# Reading a minibinder interface on a RelB/DinJ antitoxin

A cysteine sits in a loop between two helices of the target, flanked by a methionine and an isoleucine, its backbone available for hydrogen bonding. The target is an addiction module antitoxin of the RelB/DinJ family, from Eggerthellaceae, and the binder is a 73-residue minibinder. None of these binders has been made or assayed; structures and binding effects alike are predictions.

Target sequence: MTAKTANISLEVDSGIKRRAMAVLEAKGMTLSGAIRRMVTLGMLEHRIPFEVTRDPVFAGTGMADCVAERYGIEKSSSPRTGVVTGIVVKMTPEFKREMRSYCKEMCITPNALVHLFLGQVAFELRVPFDD

Starting binder: MSEELKRIIALGEAEVRKELPQKKNFEVRPNKTGTSLSAQPKGSPDDGEIYYVLQYHPETETFTSAEINPENQ

The predicted pose of the binder on its target:
């Protein structure tokens, strides 16, 4: 750990994490990279860059179908396991400060924001702003 | 605080009571524009745990919303 890098440690549902990682892998993205891209978009647009919804549903796109088939995912099944797991999102110290300020502007915490984002990815089997 | 923002907060509180009837001691905090709101335990710090997030859509006067960690066991 150096002054040039920082991170945030978050807690999310383990099933959400596992499915979100599968979707991101299929799109050639890392977990940290996808989260940083989401936050960057939100900061530029001054909004949460995906629809906040309790029960997202399978997107029905060709890519989402491919992901479901490749990983043996039941399209309407919930990814939630009820088991908490950790993730670490790597970033610069400057980005971390900006993300925290952005989250305050959006009335959300970094953990809640990322958990909702990964939930959207895991439920819809797509990246909301990267279709 | 504007009358519109006060109205949005009250609507948000009603939404939280409807969706999370077990949560009784909470407050709803809006951003400056009333477009994003969170619910958390009353009196908690600004960076404290939140358990519900709402987005207010003024064009339809409706919320989209999600519970953080809805299965807590």
């Amino acid at each position: 750990m150096t002054a040039k890098t920082a991170n945030i440690s978050l807690e999310v549902d383990s099933g959400i994490k596992r499915r979100a990682m599968a979707v991101l892998e299929a799109k050639g993205m890392t977990l940290s990279g996808a989260i940083r891209r989401m936050v960057t978009l939100g900061m530029l647009e001054h909004r949460i860059p995906f629809e906040v919804t309790r029960d997202p549903v399978f997107a029905g796109t060709g890519m989402a179908d491919c992901v479901a088939e490749r990983y043996g995912i039941e399209k309407s099944s919930s990814p939630r396991t009820g088991v908490v797991t950790g993730i670490v999102v790597k970033m610069t110290p400057e980005f971390k400060r900006e993300m925290r300020s952005y989250c305050k502007e959006m009335c959300i915490t970094p953990n809640a924001l990322v958990h909702l984002f990964l939930g959207q990815v895991a439920f819809e089997l797509r990246v909301p702003f990267d279709d | 605080m504007s009358e519109e923002l006060k109205r949005i907060i009250a609507l948000g509180e009603a939404e939280v009571r409807k969706e999370l009837p077990q949560k009784k001691n909470f407050e709803v905090r809006p951003n400056k524009t009333g477009t994003s709101l969170s619910a958390q335990p009353k009196g908690s710090p600004d960076d404290g745990e939140i358990y519900y997030v709402l987005q207010y859509h003024p064009e339809t006067e409706t919320f989209t919303s999600a519970e953080i960690n809805p299965e807590n066991q």

That cysteine is target C107, and binder S38 hydrogen bonds to its backbone. Binder Q55, T64 and S65 bond to the backbone of the target's V52–R54 stretch, while binder I50, V53 and I68 share a nonpolar surface that includes target I108, A112 and L116. Each variant is compared with the parent sequence, the best design up to that point.

## Q73A

At the binder's C-terminus, Q73A is predicted to leave binding about as it is. The glutamine only grazes target G82, and alanine finds no lasting partner, so there seems little to lose. The parent sequence keeps Q73.

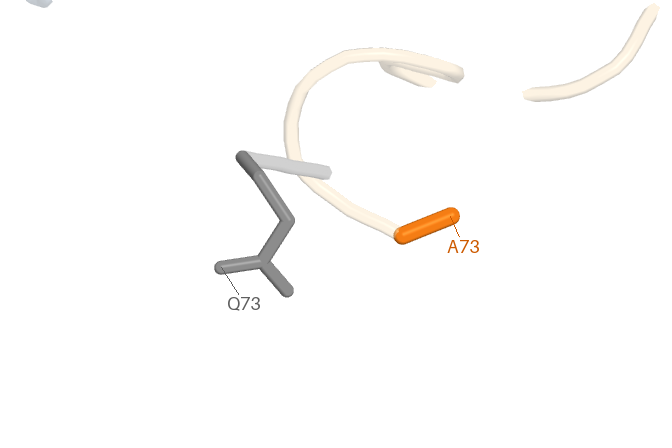
Q73A with the old binder laid onto the new pose, the old side chain gray and the new orange; target residues, blue in close-ups, are too distant to be drawn here. These views use one predicted model apiece and draw its polar contacts as dashes; the text counts only contacts that most of the models share.

## N31L

N31L, within a binder loop, strongly disfavors predicted binding. The asparagine merely brushes target E105 and C107, yet with leucine the binder can no longer be placed reliably. Such light contacts do not explain the loss; perhaps the loop relies on asparagine's ability to stabilize turns. N31 stays.

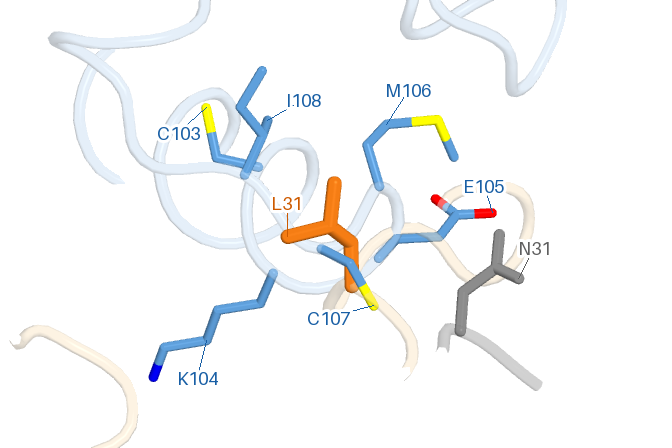
N31L laid onto the parent's pose, beside target residues C103 through I108.

## S36I

Consider S36I, on the binder's second strand, which greatly improves predicted binding. Serine makes glancing contact with target I48, M106 and C107, whereas isoleucine packs against I48. A larger, nonpolar side chain probably buries surface that the small hydroxyl cannot, and its branched shape suits a strand. I36 enters the parent sequence.

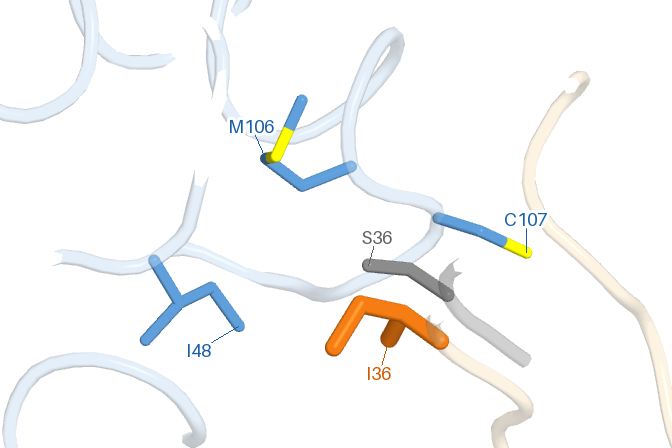
S36I with target I48, M106 and C107.

## R29V

On the binder's first strand, R29V weakens modelled binding. Valine actually rests against target C107, which arginine only skims, so closer contact with the cysteine is evidently not enough. The contacts leave the loss unexplained, and R29 stays.

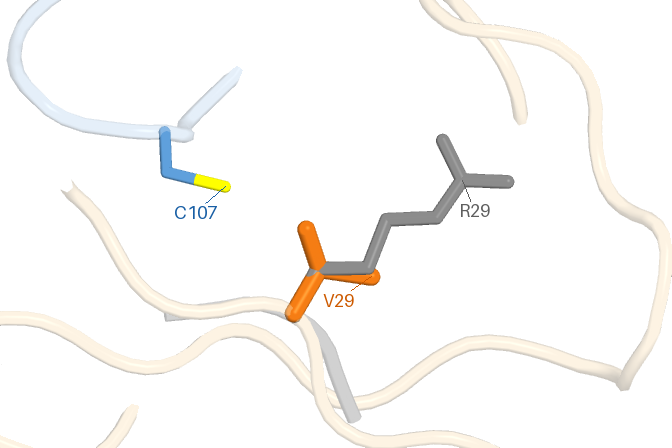
R29V beside target C107.

## Q40R and E67P

Q40R and E67P, on the binder's second and fourth strands, together favor predicted binding. Q40 has no stable partner, but the longer arginine reaches the backbone of target C107 and hydrogen bonds to it. At position 67, a faint contact with target H115 gives way to proline packing against target R54, and binder P70 also settles against target G82. This variant alone cannot divide the credit, and both mutations are carried forward.

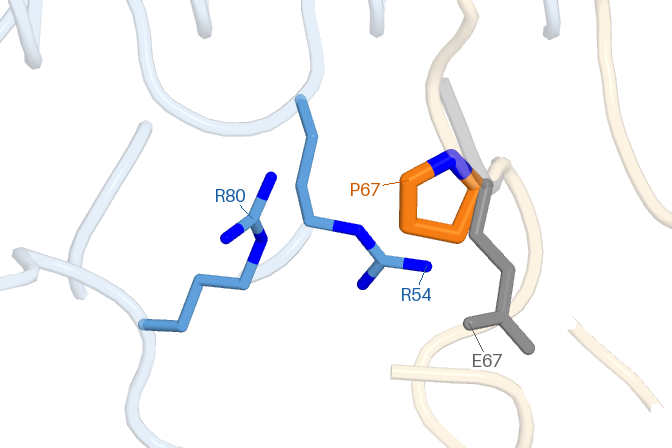
E67P with target R54 and R80.

## I68Y

Consider I68Y, in the binder's C-terminal loop, which is expected to worsen binding sharply. Isoleucine lies against target A112 and L116. Tyrosine keeps A112 and both packs against and hydrogen bonds to target N111, but gives up L116. The bond from binder Y52 to target R54 also goes, as does the contact of binder P70 with target G82. The ring seems a poor fit for this patch, and I68 stays.

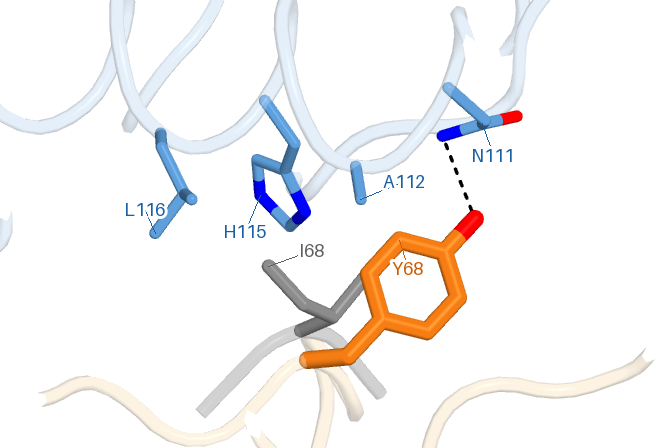
I68Y among target N111, A112, H115 and L116.

## P67Q

On the binder's fourth strand, P67Q leaves computed binding essentially unchanged. Packing against target R54 is replaced by a light touch on target H115, and binder P70 leaves target G82. Those contacts appear dispensable, which hints that R40 contributes more to the earlier paired gain. The parent sequence retains P67.

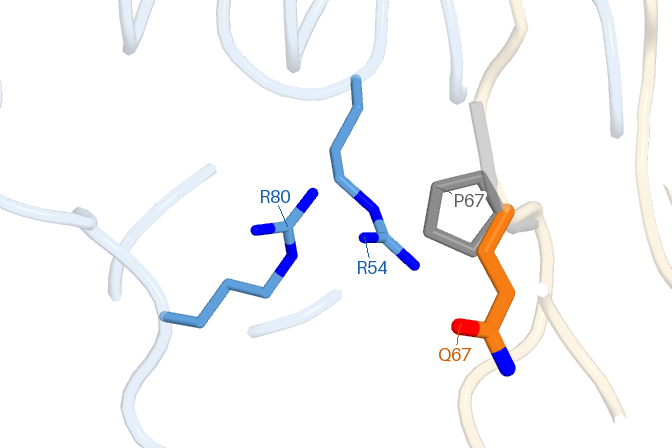
P67Q with target R54 and R80.

## I68W

I68W, within the binding region, heavily disfavors predicted binding. Tryptophan spreads over target N111, A112 and H115 but, like tyrosine, loses L116. Binder P70 moves from target G82 to H115, and binder V53 comes off target V52. Both aromatics thus forfeit L116 and disturb other contacts, suggesting that a compact aliphatic shape matters more here than surface area. I68 is kept.

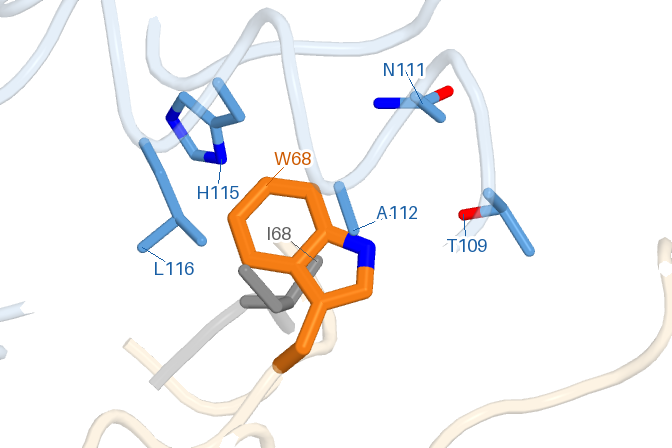
I68W among target T109, N111, A112, H115 and L116.

## R40V

Consider R40V, on the second strand, which worsens modelled binding. Valine is short and has no side-chain donor, so the hydrogen bond to the backbone of target C107 disappears with nothing in its place. That supports a useful role for the arginine's bond, and R40 remains.

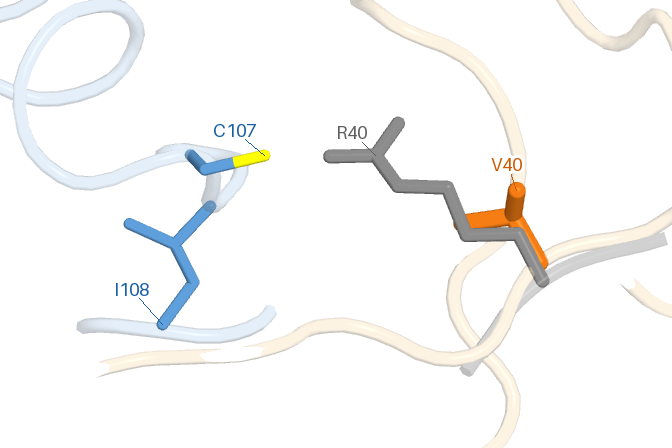
R40V with target C107 and I108.

## Q55F

On the binder's third strand, Q55F is predicted to weaken binding. Glutamine both packs against target V52 and bonds to its backbone. Phenylalanine reaches target I48, V52 and L116, and binder I36 picks up target M106, but the ring cannot keep the hydrogen bond. Binder T64 and S65 also lose their bonds to the backbone of target V52 and R54, respectively, and binder V53 loses its contact with V52. The added nonpolar packing apparently fails to pay for the damaged network, so Q55 stays.

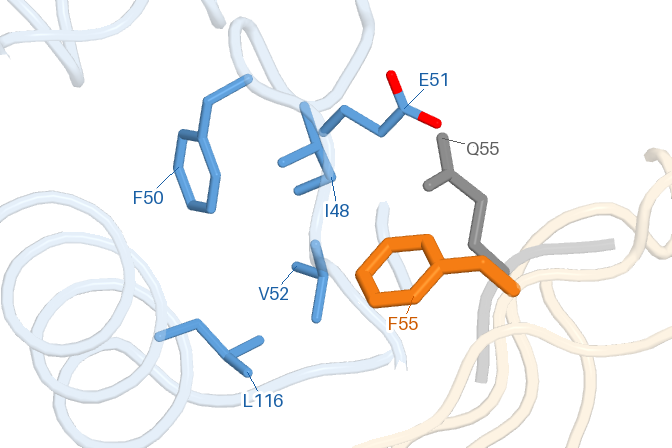
Q55F among target I48, F50, E51, V52 and L116.

## R29I

R29I, on the first strand, disfavors computed binding. In the current parent sequence arginine already packs against target C107, and isoleucine does likewise, but binder R40 loses its bond to that residue's backbone. This may contribute, though it cannot explain the loss with valine, which occurs without R40. R29 is retained.

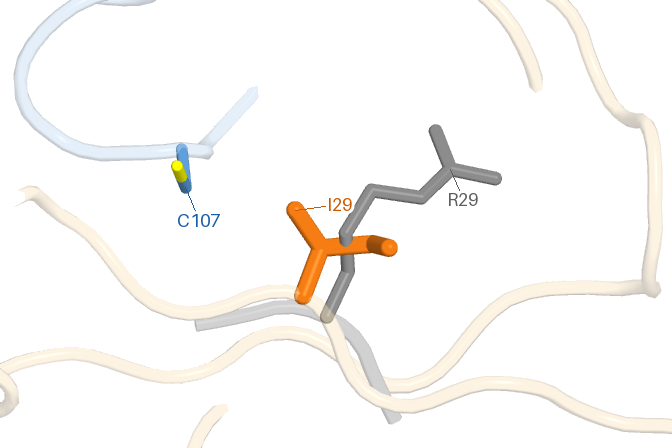
R29I beside target C107.

## I36E and S38A

Consider I36E with S38A, both on the second strand, which worsen predicted binding severely. No dependable pose emerges, so only the parent's contacts can guide us. Glutamate puts a charge where isoleucine meets target I48, and alanine removes the hydroxyl that bonds to the backbone of target C107. Either could be costly, and neither is kept.

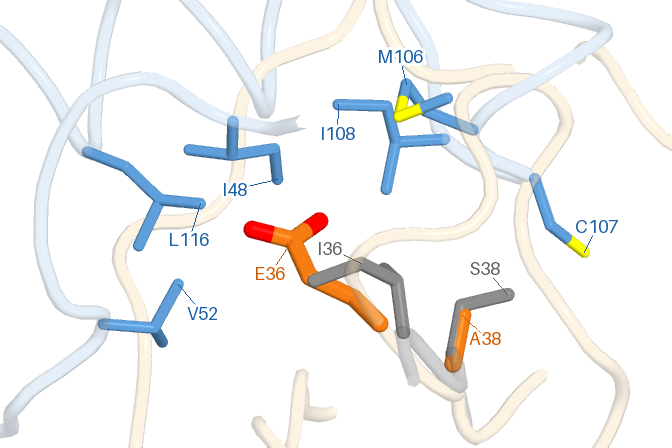
I36E and S38A laid onto the parent's pose, with target I48, V52, M106, C107, I108 and L116.

## N31R and Q55Y

In a binder loop and the third strand, N31R and Q55Y together greatly weaken predicted binding. In the parent sequence, N31 lies against target M106 and Q55 bonds to the backbone of target V52; the variant's placement is too uncertain to read contacts from. Each position has already responded badly to a single mutation, so both may contribute. The parent sequence is unchanged.

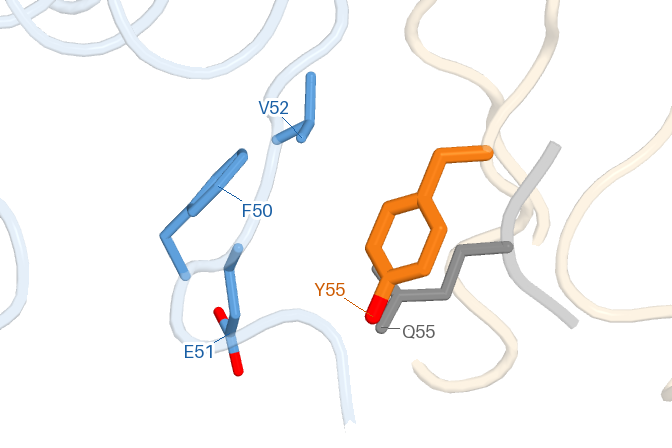
Q55Y with target F50, E51 and V52.

## N31V and Q73D

N31V and Q73D, both in binder loops, strongly disfavor modelled binding. The pose shifts, and position 31 trades target M106 for I108. Q73, which in this parent makes a backbone hydrogen bond with target R54 and packs against target R80, becomes an aspartate with no persistent contact.

Binder K32 now engages target M106, and binder I50 meets target A112. However, binder S38, Y52 and V53 lose their links to target C107, R54 and V52, respectively. The N31L result makes position 31 the natural suspect, although Q73D cannot be cleared. Neither is carried forward.

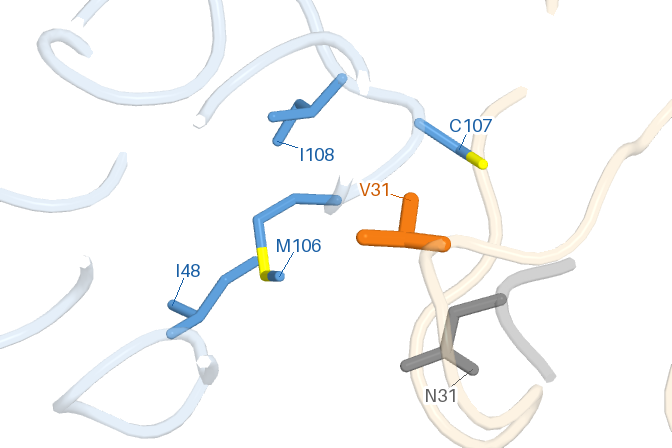
N31V with the old binder laid onto the new pose, near target I48, M106, C107 and I108.

## T64W

Consider T64W, on the fourth strand, which is expected to worsen binding. Threonine's hydrogen bond to the backbone of target V52 is exchanged for packing against target E51. As with Q55F, an aromatic contact seems a poor substitute for a polar bond to this backbone. T64 stays.

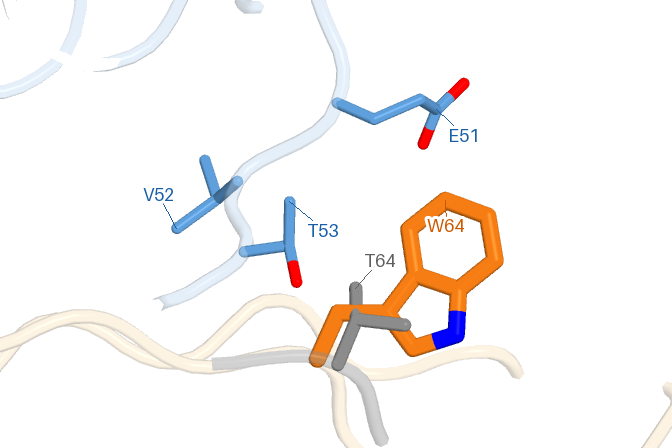
T64W with target E51, V52 and T53.

## Y52M

On the binder's third strand, Y52M strengthens predicted binding. Tyrosine hydrogen bonds to target R54, while methionine has no consistent contact with the target. Elsewhere, binder I68 gains packing against target H115 and binder P70 loses target G82. The contacts offer no clear explanation, though a flexible side chain might let its neighbors settle better. M52 joins the parent sequence.

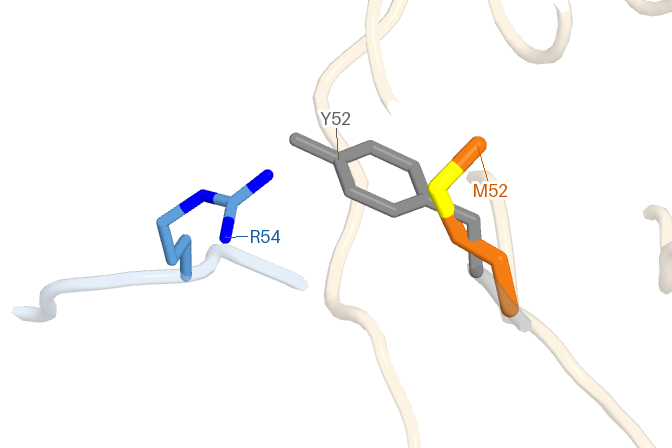
Y52M beside target R54.

## E19L

E19L, in the binder's first helix, has a neutral influence on computed binding. The salt bridge to target R54 is lost, and leucine makes no lasting contact. Surface salt bridges often yield little net energy because water competes for both partners, which may be the case here. E19 is kept.

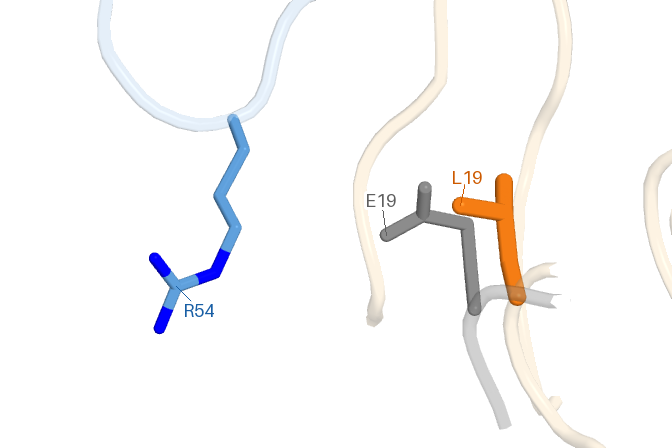
E19L beside target R54.

## P30L

Consider P30L, on the first strand, which tends to leave predicted binding alone. Proline and leucine each just graze target C107, so the position looks peripheral. The parent sequence keeps P30.

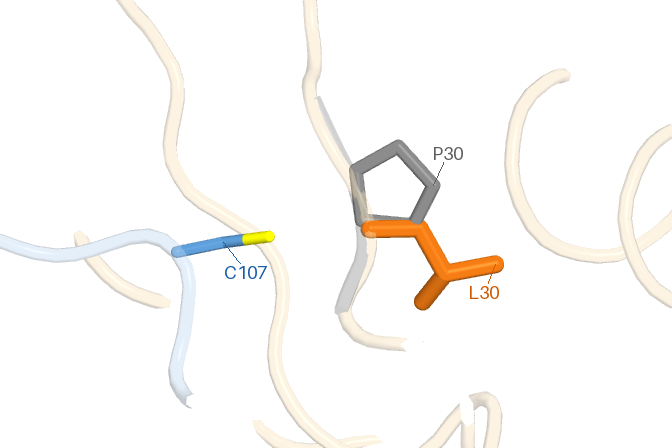
P30L beside target C107.

## R29L

One residue earlier in the binder, R29L leaves modelled binding about where it is. Arginine touches target C107 only lightly in this parent, as does leucine. The positive charge therefore seems unnecessary. The losses with valine and isoleucine might reflect their branching close to the backbone, although the three mutations are made in different parents. R29 stays.

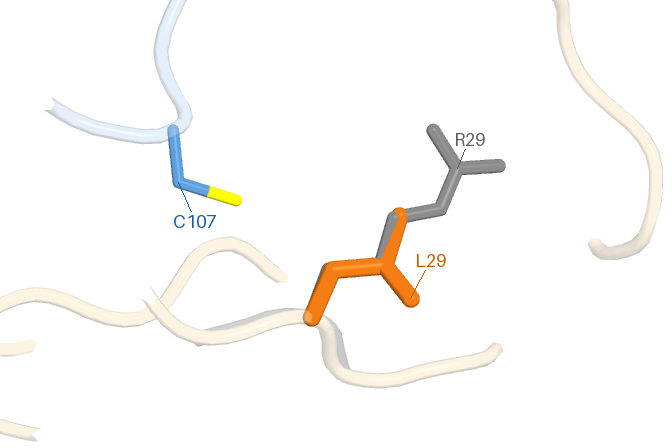
R29L beside target C107.

## The resulting design

The best design carries S36I, Q40R, Y52M and E67P. It is predicted to bind far better than the start, with a confidently modelled interface.

Final binder: MSEELKRIIALGEAEVRKELPQKKNFEVRPNKTGTILSARPKGSPDDGEIYMVLQYHPETETFTSAPINPENQ

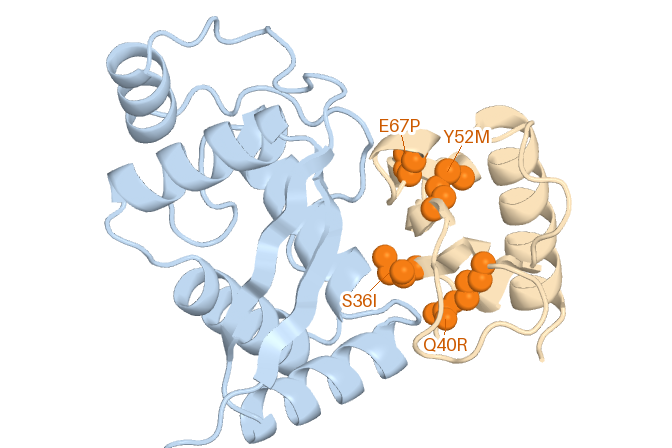
The whole final complex, with the target pale blue, the binder pale orange and side chains that differ from the start as orange spheres.

## What this target wants

The predictions favor polar groups that meet the target's loop backbone. Binder S38 and the long donor R40 bond to target C107, while Q55 and T64 bond to target V52, and the main chain of S65 pairs with target R54.

They also favor compact aliphatic side chains on the nonpolar surface: binder I36 on target I48, V53 on target V52, I108 and L116, and I68 on target A112, H115 and L116. Asparagine is the preferred residue of those tried at binder position 31, and methionine does better than tyrosine at 52, both possibly for indirect reasons. Binder positions 19, 30 and 67 appear more forgiving.

The predictions argue against aromatics at binder positions 55, 64 and 68, valine or isoleucine at 29, valine at 40, and a charge at 36 combined with loss of the hydroxyl at 38. In these models, extra packing does not make up for losing a hydrogen bond to the target's backbone.